Side chains at the interface of a minibinder and a CheY-like receiver domain

Our target is a CheY chemotaxis protein or CheY-like receiver domain from Chitinophaga: MIKKRILLADDDQDDRAFIREMLELIDSDVNVDCVQNGKQVFDYLAVCSKQNFPSLILLDYKMPMMTAGEVLEKMQRLEQYTNIPKVVWSTSEEKTHIDRCLAAGALKYFVKPVSNTGLKAIASEILELCDDYAGR

Our starting design is a 78-residue minibinder: MSLELKKKILTLNVRYMVNVLWRQRGTTEGISLEEIRERVKEILIEAGDYTEELEEFGFNAGKDALKEYTERDKAAAQ

Modelled complex:
């Protein structure tokens, strides 16, 4: 089985727990590591070997210190991270936030679901993206 | 999907639903048990999983989540 490694950056303890638990229910072999702000994303990546880079990075848009847009824009300038698929999830539906993230290289922007089935759908799509990009 | 996995996913969806209500309203006051039951029914119907057994199971999960967030409100007020 292909092991998926997901780096989740979100400062909300409840949101981290909900998405991690749903990912683990759908794929029992997934590894989810959590950080709480944009600086910690880079701290995490700085200690990874290339073999241990995340399969996907999931970023909350509104984090302390750096937004997801700012993290993505910085990553665009760092060649070693350009091949890691990046997605954003956020309570914000503002078009400027969405456009900024997509322009900075995010594959998808998920609005944090208020519907009862939306969490499973987002987790499933994240795992699908991990599979889609595994051979790159 | 096994009944056990359906129950785990239901529990997580119901707890998330209560969490969203709690965050939107800023308090658990005004979140009634009747509202929780109605939303559990909606979750089950949307999933195509509705049974009276799962409604009761999900309702109990919702009551537990409501109690948890009520306790967090009390802790924050101290």
């Amino acid at each position: 089985m292909i092991k998926k490694r997901i780096l989740l950056a979100d400062d909300d303890q409840d949101d981290r727990a909900f998405i991690r638990e749903m990912l683990e229910l759908i794929d029992s072999d997934v590894n989810v590591d959590c950080v709480q702000n944009g600086k910690q994303v880079f701290d995490y990546l700085a200690v990874c070997s290339k073999q241990n880079f995340p399969s996907l990075i999931l970023l909350d848009y509104k984090m302390p210190m750096m937004t997801a847009g700012e993290v993505l824009e910085k990553m665009q300038r760092l060649e070693q991270y350009t091949n890691i698929p990046k997605v954003v999830w956020s309570t914000s539906e503002e078009k400027t936030h969405i456009d900024r993230c997509l322009a900075a290289g995010a594959l998808k922007y998920f609005v944090k679901p208020v519907s009862n089935t939306g969490l499973k759908a987002i987790a499933s799509e994240i795992l699908e993206l991990c599979d889609d990009y595994a051979g790159r | 999907m096994s009944l056990e996995l359906k129950k785990k996913i239901l529990t997580l969806n119901v707890r998330y639903m209560v969490n969203v209500l709690w965050r939107q309203r800023g308090t658990t006051e005004g979140i009634s048990l009747e509202e929780i039951r109605e939303r559990v029914k909606e979750i089950l119907i949307e999933a195509g999983d509705y049974t009276e057994e799962l409604e009761e199971f999900g309702f109990n999960a919702g009551k537990d989540a409501l109690k948890e967030y009520t306790e967090r409100d009390k802790a924050a007020a101290q």

The target's site has a hydrophobic patch (F18, M22, L25, L119), acidic residues (D12, D14, D15, E21) and a loop running from K112 to T117. The binder's first helix lays K8, I9, L12, R15 and Y16 along the patch and points N19 and R23 toward the aspartates. Its second helix brings I43 to the loop, and its third brings R72 to target D14. Every structure and every change in binding we discuss is computed, not measured.

Trial 1. We begin with L to K at position 12, and predicted binding is reduced. L12 nestles against target F18, E21 and M22, whereas lysine only grazes F18 and E21, and the binder shifts. Lost hydrophobic packing may contribute.

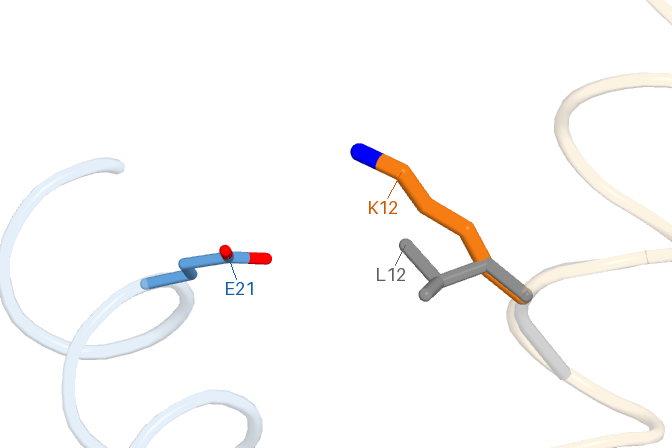
L to K at position 12 near target E21, with the old binder laid onto the new pose, the old side chain gray, the new one orange and target residues blue. In every panel, a dashed line is a polar contact in that particular model; the discussion ignores those that don't recur across predictions.

Trial 2. L to S at position 12, with Y to E at position 16, is strongly disfavored by the calculation. Y16 normally rests against target F18, P113 and L119 and hydrogen-bonds to the P113 backbone. The variant cannot be placed reliably. Both edits remove hydrophobic surface, and we cannot divide the blame.

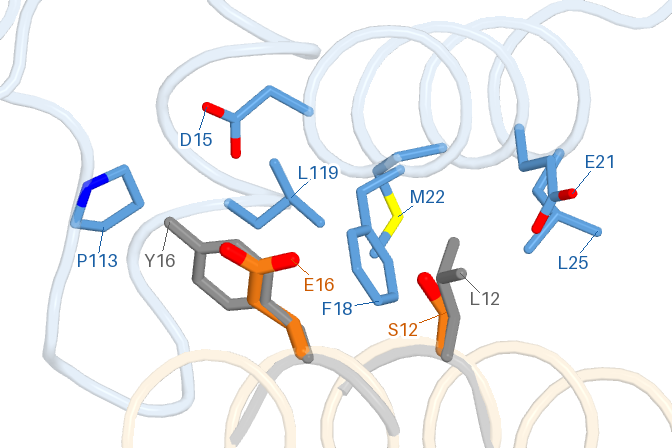
L to S at position 12 and Y to E at position 16, laid onto the earlier pose near target F18, M22, P113 and L119.

Trial 3. With R to M at position 72, predicted binding is essentially unchanged. The salt bridge to target D14 disappears, while binder N13 gains contact with target L119. Either the bridge matters little or the new contact compensates. We keep arginine.

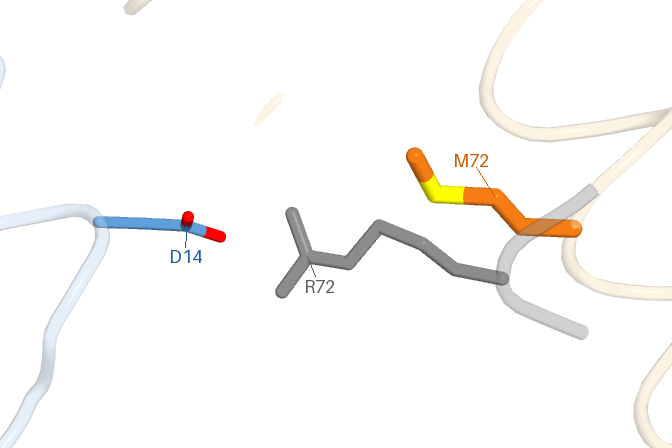
R to M at position 72, with target D14.

Trial 4. L to R at position 12 is predicted to be tolerated. Of leucine's contacts, arginine keeps only target E21, while binder N13 and Y16 gain contacts with the target loop. Lysine brings similar gains, so the contacts do not clearly explain the difference. The start remains the running best.

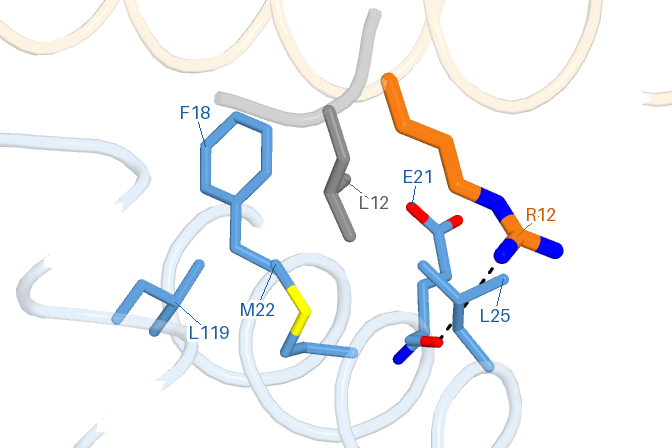
L to R at position 12, among target F18, E21, M22, L25 and L119.

Trial 5. Next comes Y to T at position 69, and predicted affinity is higher. This third-helix tyrosine only brushes target F18, and threonine makes no lasting contact. Removing bulk may ease the fit, though no new contact accounts for the gain. This becomes the running best.

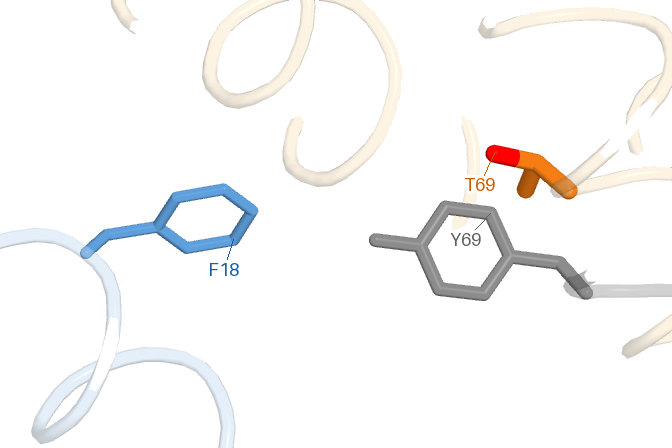
Y to T at position 69, with target F18.

Trial 6. E to D at position 46 leaves predicted affinity about the same. From the second helix, glutamate skims target N116, and aspartate skims N116 and T117. Keeping the charge at such a light contact probably disturbs little. We retain glutamate.

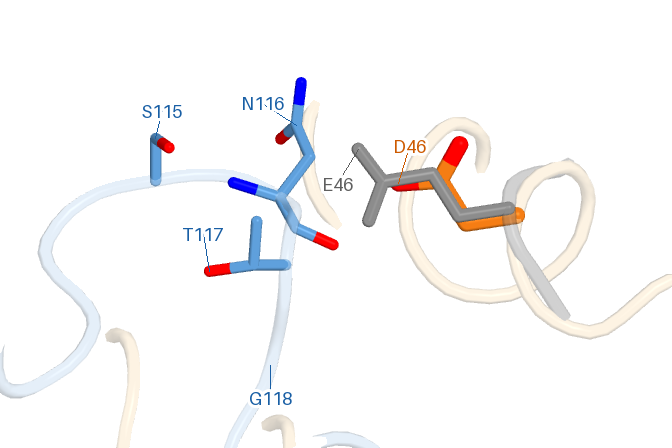
E to D at position 46, beside target N116 and T117.

Trial 7. Q to V at position 24 makes the design less likely to bind, by the model. Glutamine reaches from the first helix to target V114, and the shorter valine loses that contact. Valine's poorer helix propensity may add to the cost.

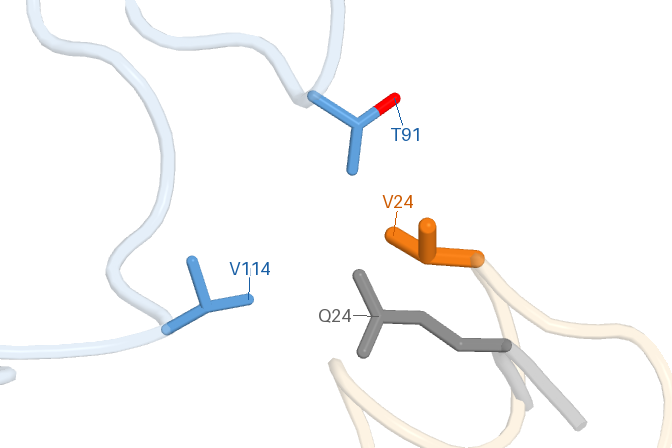
Q to V at position 24, with target T91 and V114.

Trial 8. Together, N to Y at position 19 and R to M at position 39 are predicted to be damaging. Tyrosine stays against target F18 but trades asparagine's hydrogen bond to target D14 for one to D12. In the second helix, methionine loses arginine's faint contact with target V114. Either edit could be responsible.

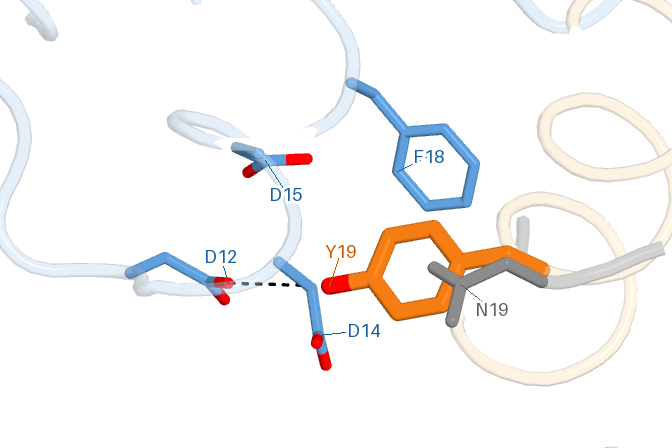
N to Y at position 19, among target D12, D14, D15 and F18.

Trial 9. For R to L at position 23, predicted affinity is far lower. Arginine forms salt bridges with target D12 and D15, and with leucine no dependable binding arrangement emerges. We can infer that these neighboring carboxylates need a positive partner.

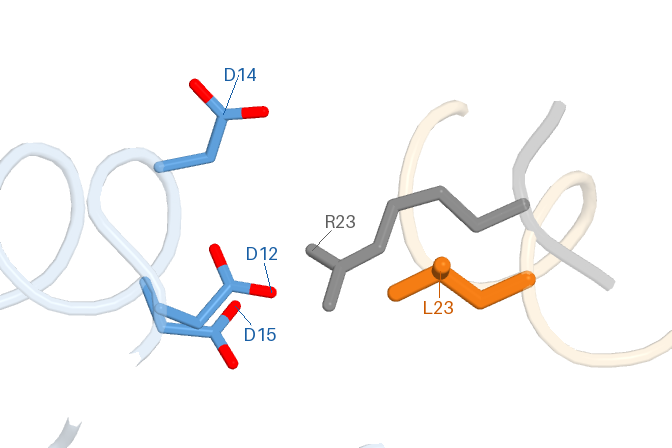
R to L at position 23, with target D12, D14 and D15.

Trial 10. We pair G to L at position 30 with D to L at position 49, and predicted binding is greatly reduced. Both lie in binder loops and make no steady target contact before or after, so contacts offer no explanation. Glycine and aspartate often suit turns, which leucine might distort.

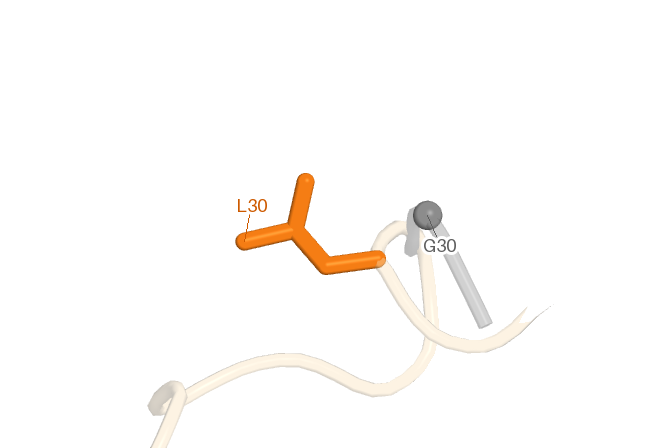
G to L at position 30, with the old binder laid onto the new pose.

Trial 11. L to Y at position 5, with V to T at position 40, is favored by the calculation. In the first helix, leucine grazes target L25, and tyrosine grazes I26 too. Position 40, in the second helix, stays off the interface. Elsewhere, binder R15 gains a salt bridge to target E21, while binder I9 loses target M22. We cannot credit either edit alone, and both enter the running best.

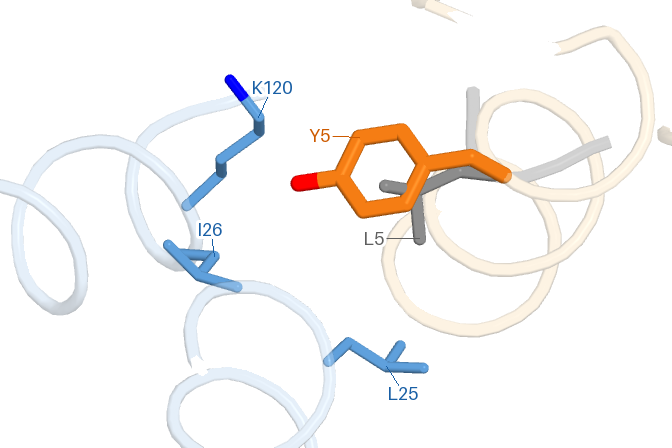
L to Y at position 5, near target L25, I26 and K120.

Trial 12. Y to F at position 16 and V to W at position 20 give a much lower predicted affinity. Phenylalanine keeps the ring contacts but lacks the hydroxyl that bonds to target P113. In the first helix, valine meets target V114, while tryptophan also reaches T91 and K112. Binder E42 and E46 lose hydrogen bonds to the target loop, perhaps through crowding, but neither edit is isolated.

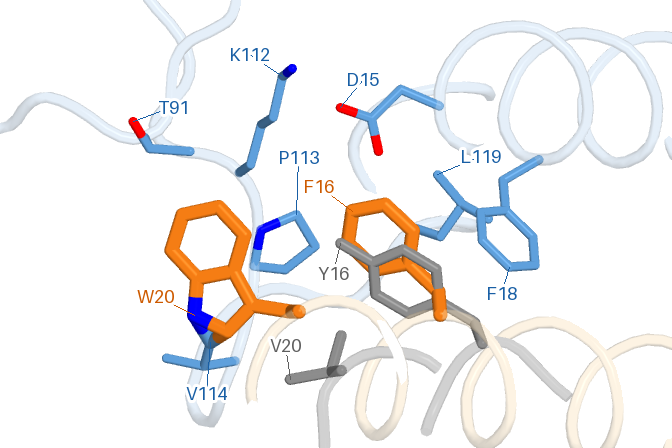
Y to F at position 16 and V to W at position 20, with target F18, T91, K112, P113 and V114.

Trial 13. Combining Y to V at position 5 with E to L at position 46 is predicted to be very damaging. Valine still brushes target L25 but misses I26. Leucine stays against target T117 but cannot form glutamate's hydrogen bond to it. Either loss may matter.

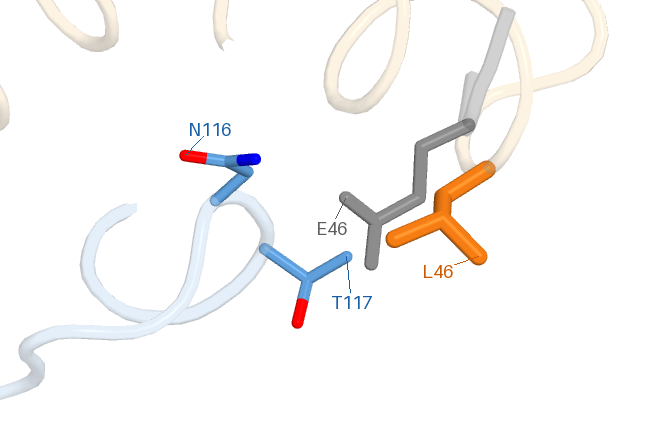
E to L at position 46, beside target N116 and T117.

Trial 14. With K to V at position 8 and Q to Y at position 24, the design is far less likely to bind, by the model. K8 lies against target L25, and Q24 lightly meets target V114. The variant's placement is too uncertain to tell us which edit is at fault.

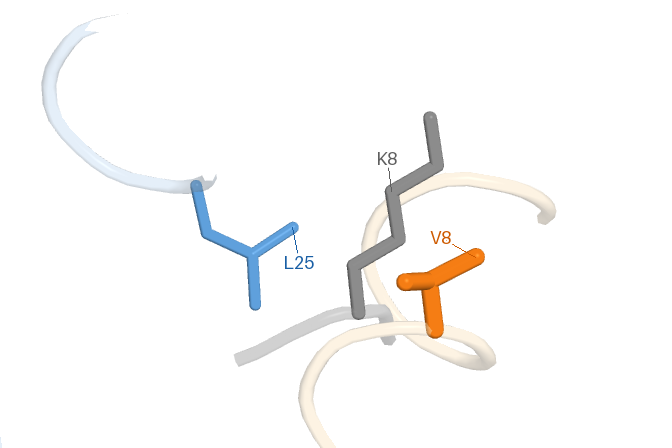
K to V at position 8, with target L25.

Trial 15. Now we take I to M at position 9, and predicted binding is improved. Isoleucine contacts target L25, whereas methionine spans M22, L25 and K120. Its longer, flexible chain plausibly fits this surface better. Binder Y5 also settles against target L25, and binder R39 hydrogen-bonds to target N116. We carry methionine forward.

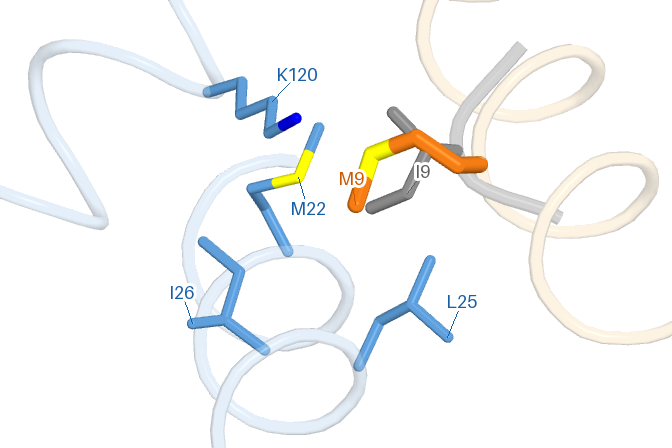
I to M at position 9, among target M22, L25, I26 and K120.

Trial 16. N to D at position 13 is about neutral in the calculation. This first-helix asparagine skirts target M22, N116, T117 and K120. Aspartate sits more firmly against N116, but binder R39, E42 and I43 lose their hold on that residue, so gains and losses may cancel. We keep asparagine.

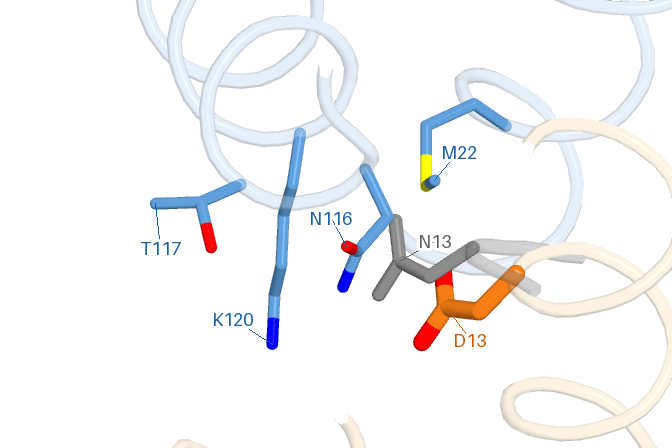
N to D at position 13, near target M22, N116, T117 and K120.

Trial 17. N to L at position 19 is predicted to be tolerated. Leucine lies against target D14 and F18 without asparagine's hydrogen bond, and binder Y16 loses its bond to target P113. Neither bond appears essential here. The running best stands.

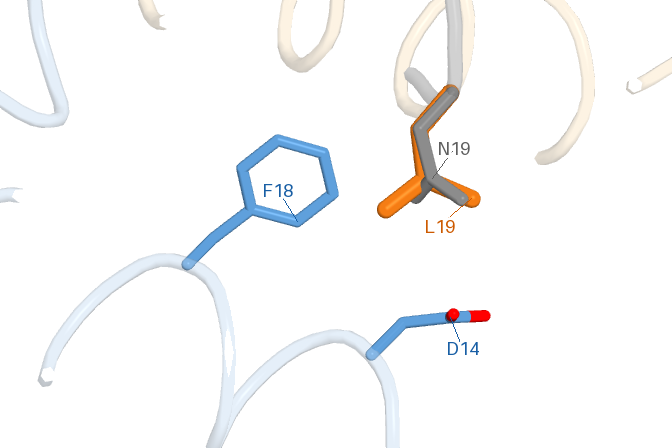
N to L at position 19, with target D14 and F18.

Trial 18. After I to N at position 43, predicted binding is sharply reduced. Isoleucine covers target N116 and T117, while asparagine retains only N116. The binder shifts, and its Y5 and K8 leave target L25. Nonpolar bulk here seems to help seat the whole binder.

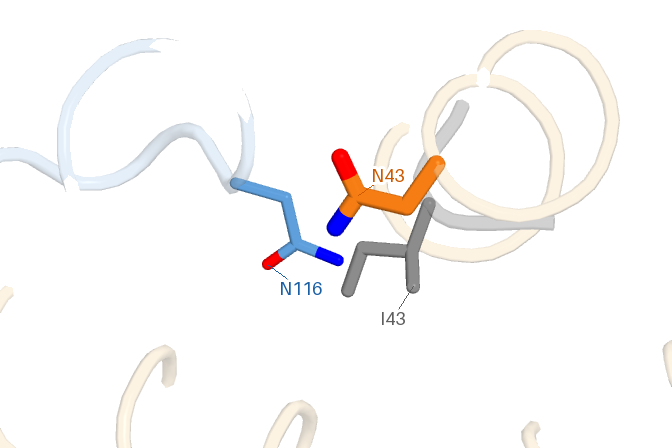
I to N at position 43 near target N116, with the old binder laid onto the new pose.

Trial 19. M to L at position 9 leaves predicted binding essentially unchanged. Leucine keeps the contacts with target M22, L25 and K120, suggesting that covering this surface matters more than having sulfur. Methionine stays.

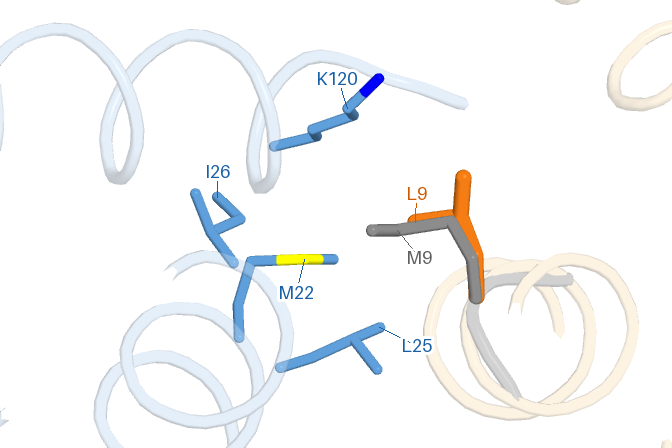
M to L at position 9, among target M22, L25, I26 and K120.

The overall best is the design from trial 15, which carries Y5, M9, T40 and T69 and is strongly favored over the start by the calculation: MSLEYKKKMLTLNVRYMVNVLWRQRGTTEGISLEEIRERTKEILIEAGDYTEELEEFGFNAGKDALKETTERDKAAAQ

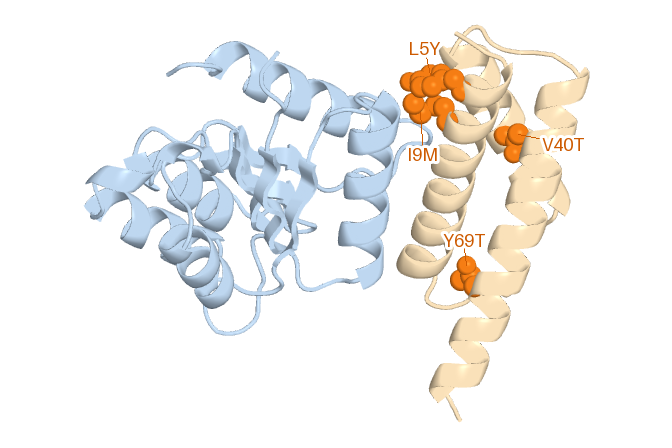
The final complex, with the target pale blue, the binder pale orange and side chains that differ from the start as orange spheres.

So what does this target want? The predictions favor a helix that covers its hydrophobic patch, with methionine or leucine at binder position 9, leucine at 12 (arginine is tolerated) and tyrosine at 16. They favor arginine at 23 against target D12 and D15, glutamine at 24 near target V114, and nonpolar isoleucine at 43 against target N116 and T117. Support for binder Y5, K8, Y16, V20, T40 and E46 comes only from paired edits, so it is less certain. Threonine is preferred to tyrosine at 69, while positions 13, 19 and 72 allow some change.

The predictions argue against lysine at 12, leucine at 23, valine at 24 and asparagine at 43. They also caution against putting leucines in place of the binder's loop residues G30 and D49 together, even though neither holds on to the target.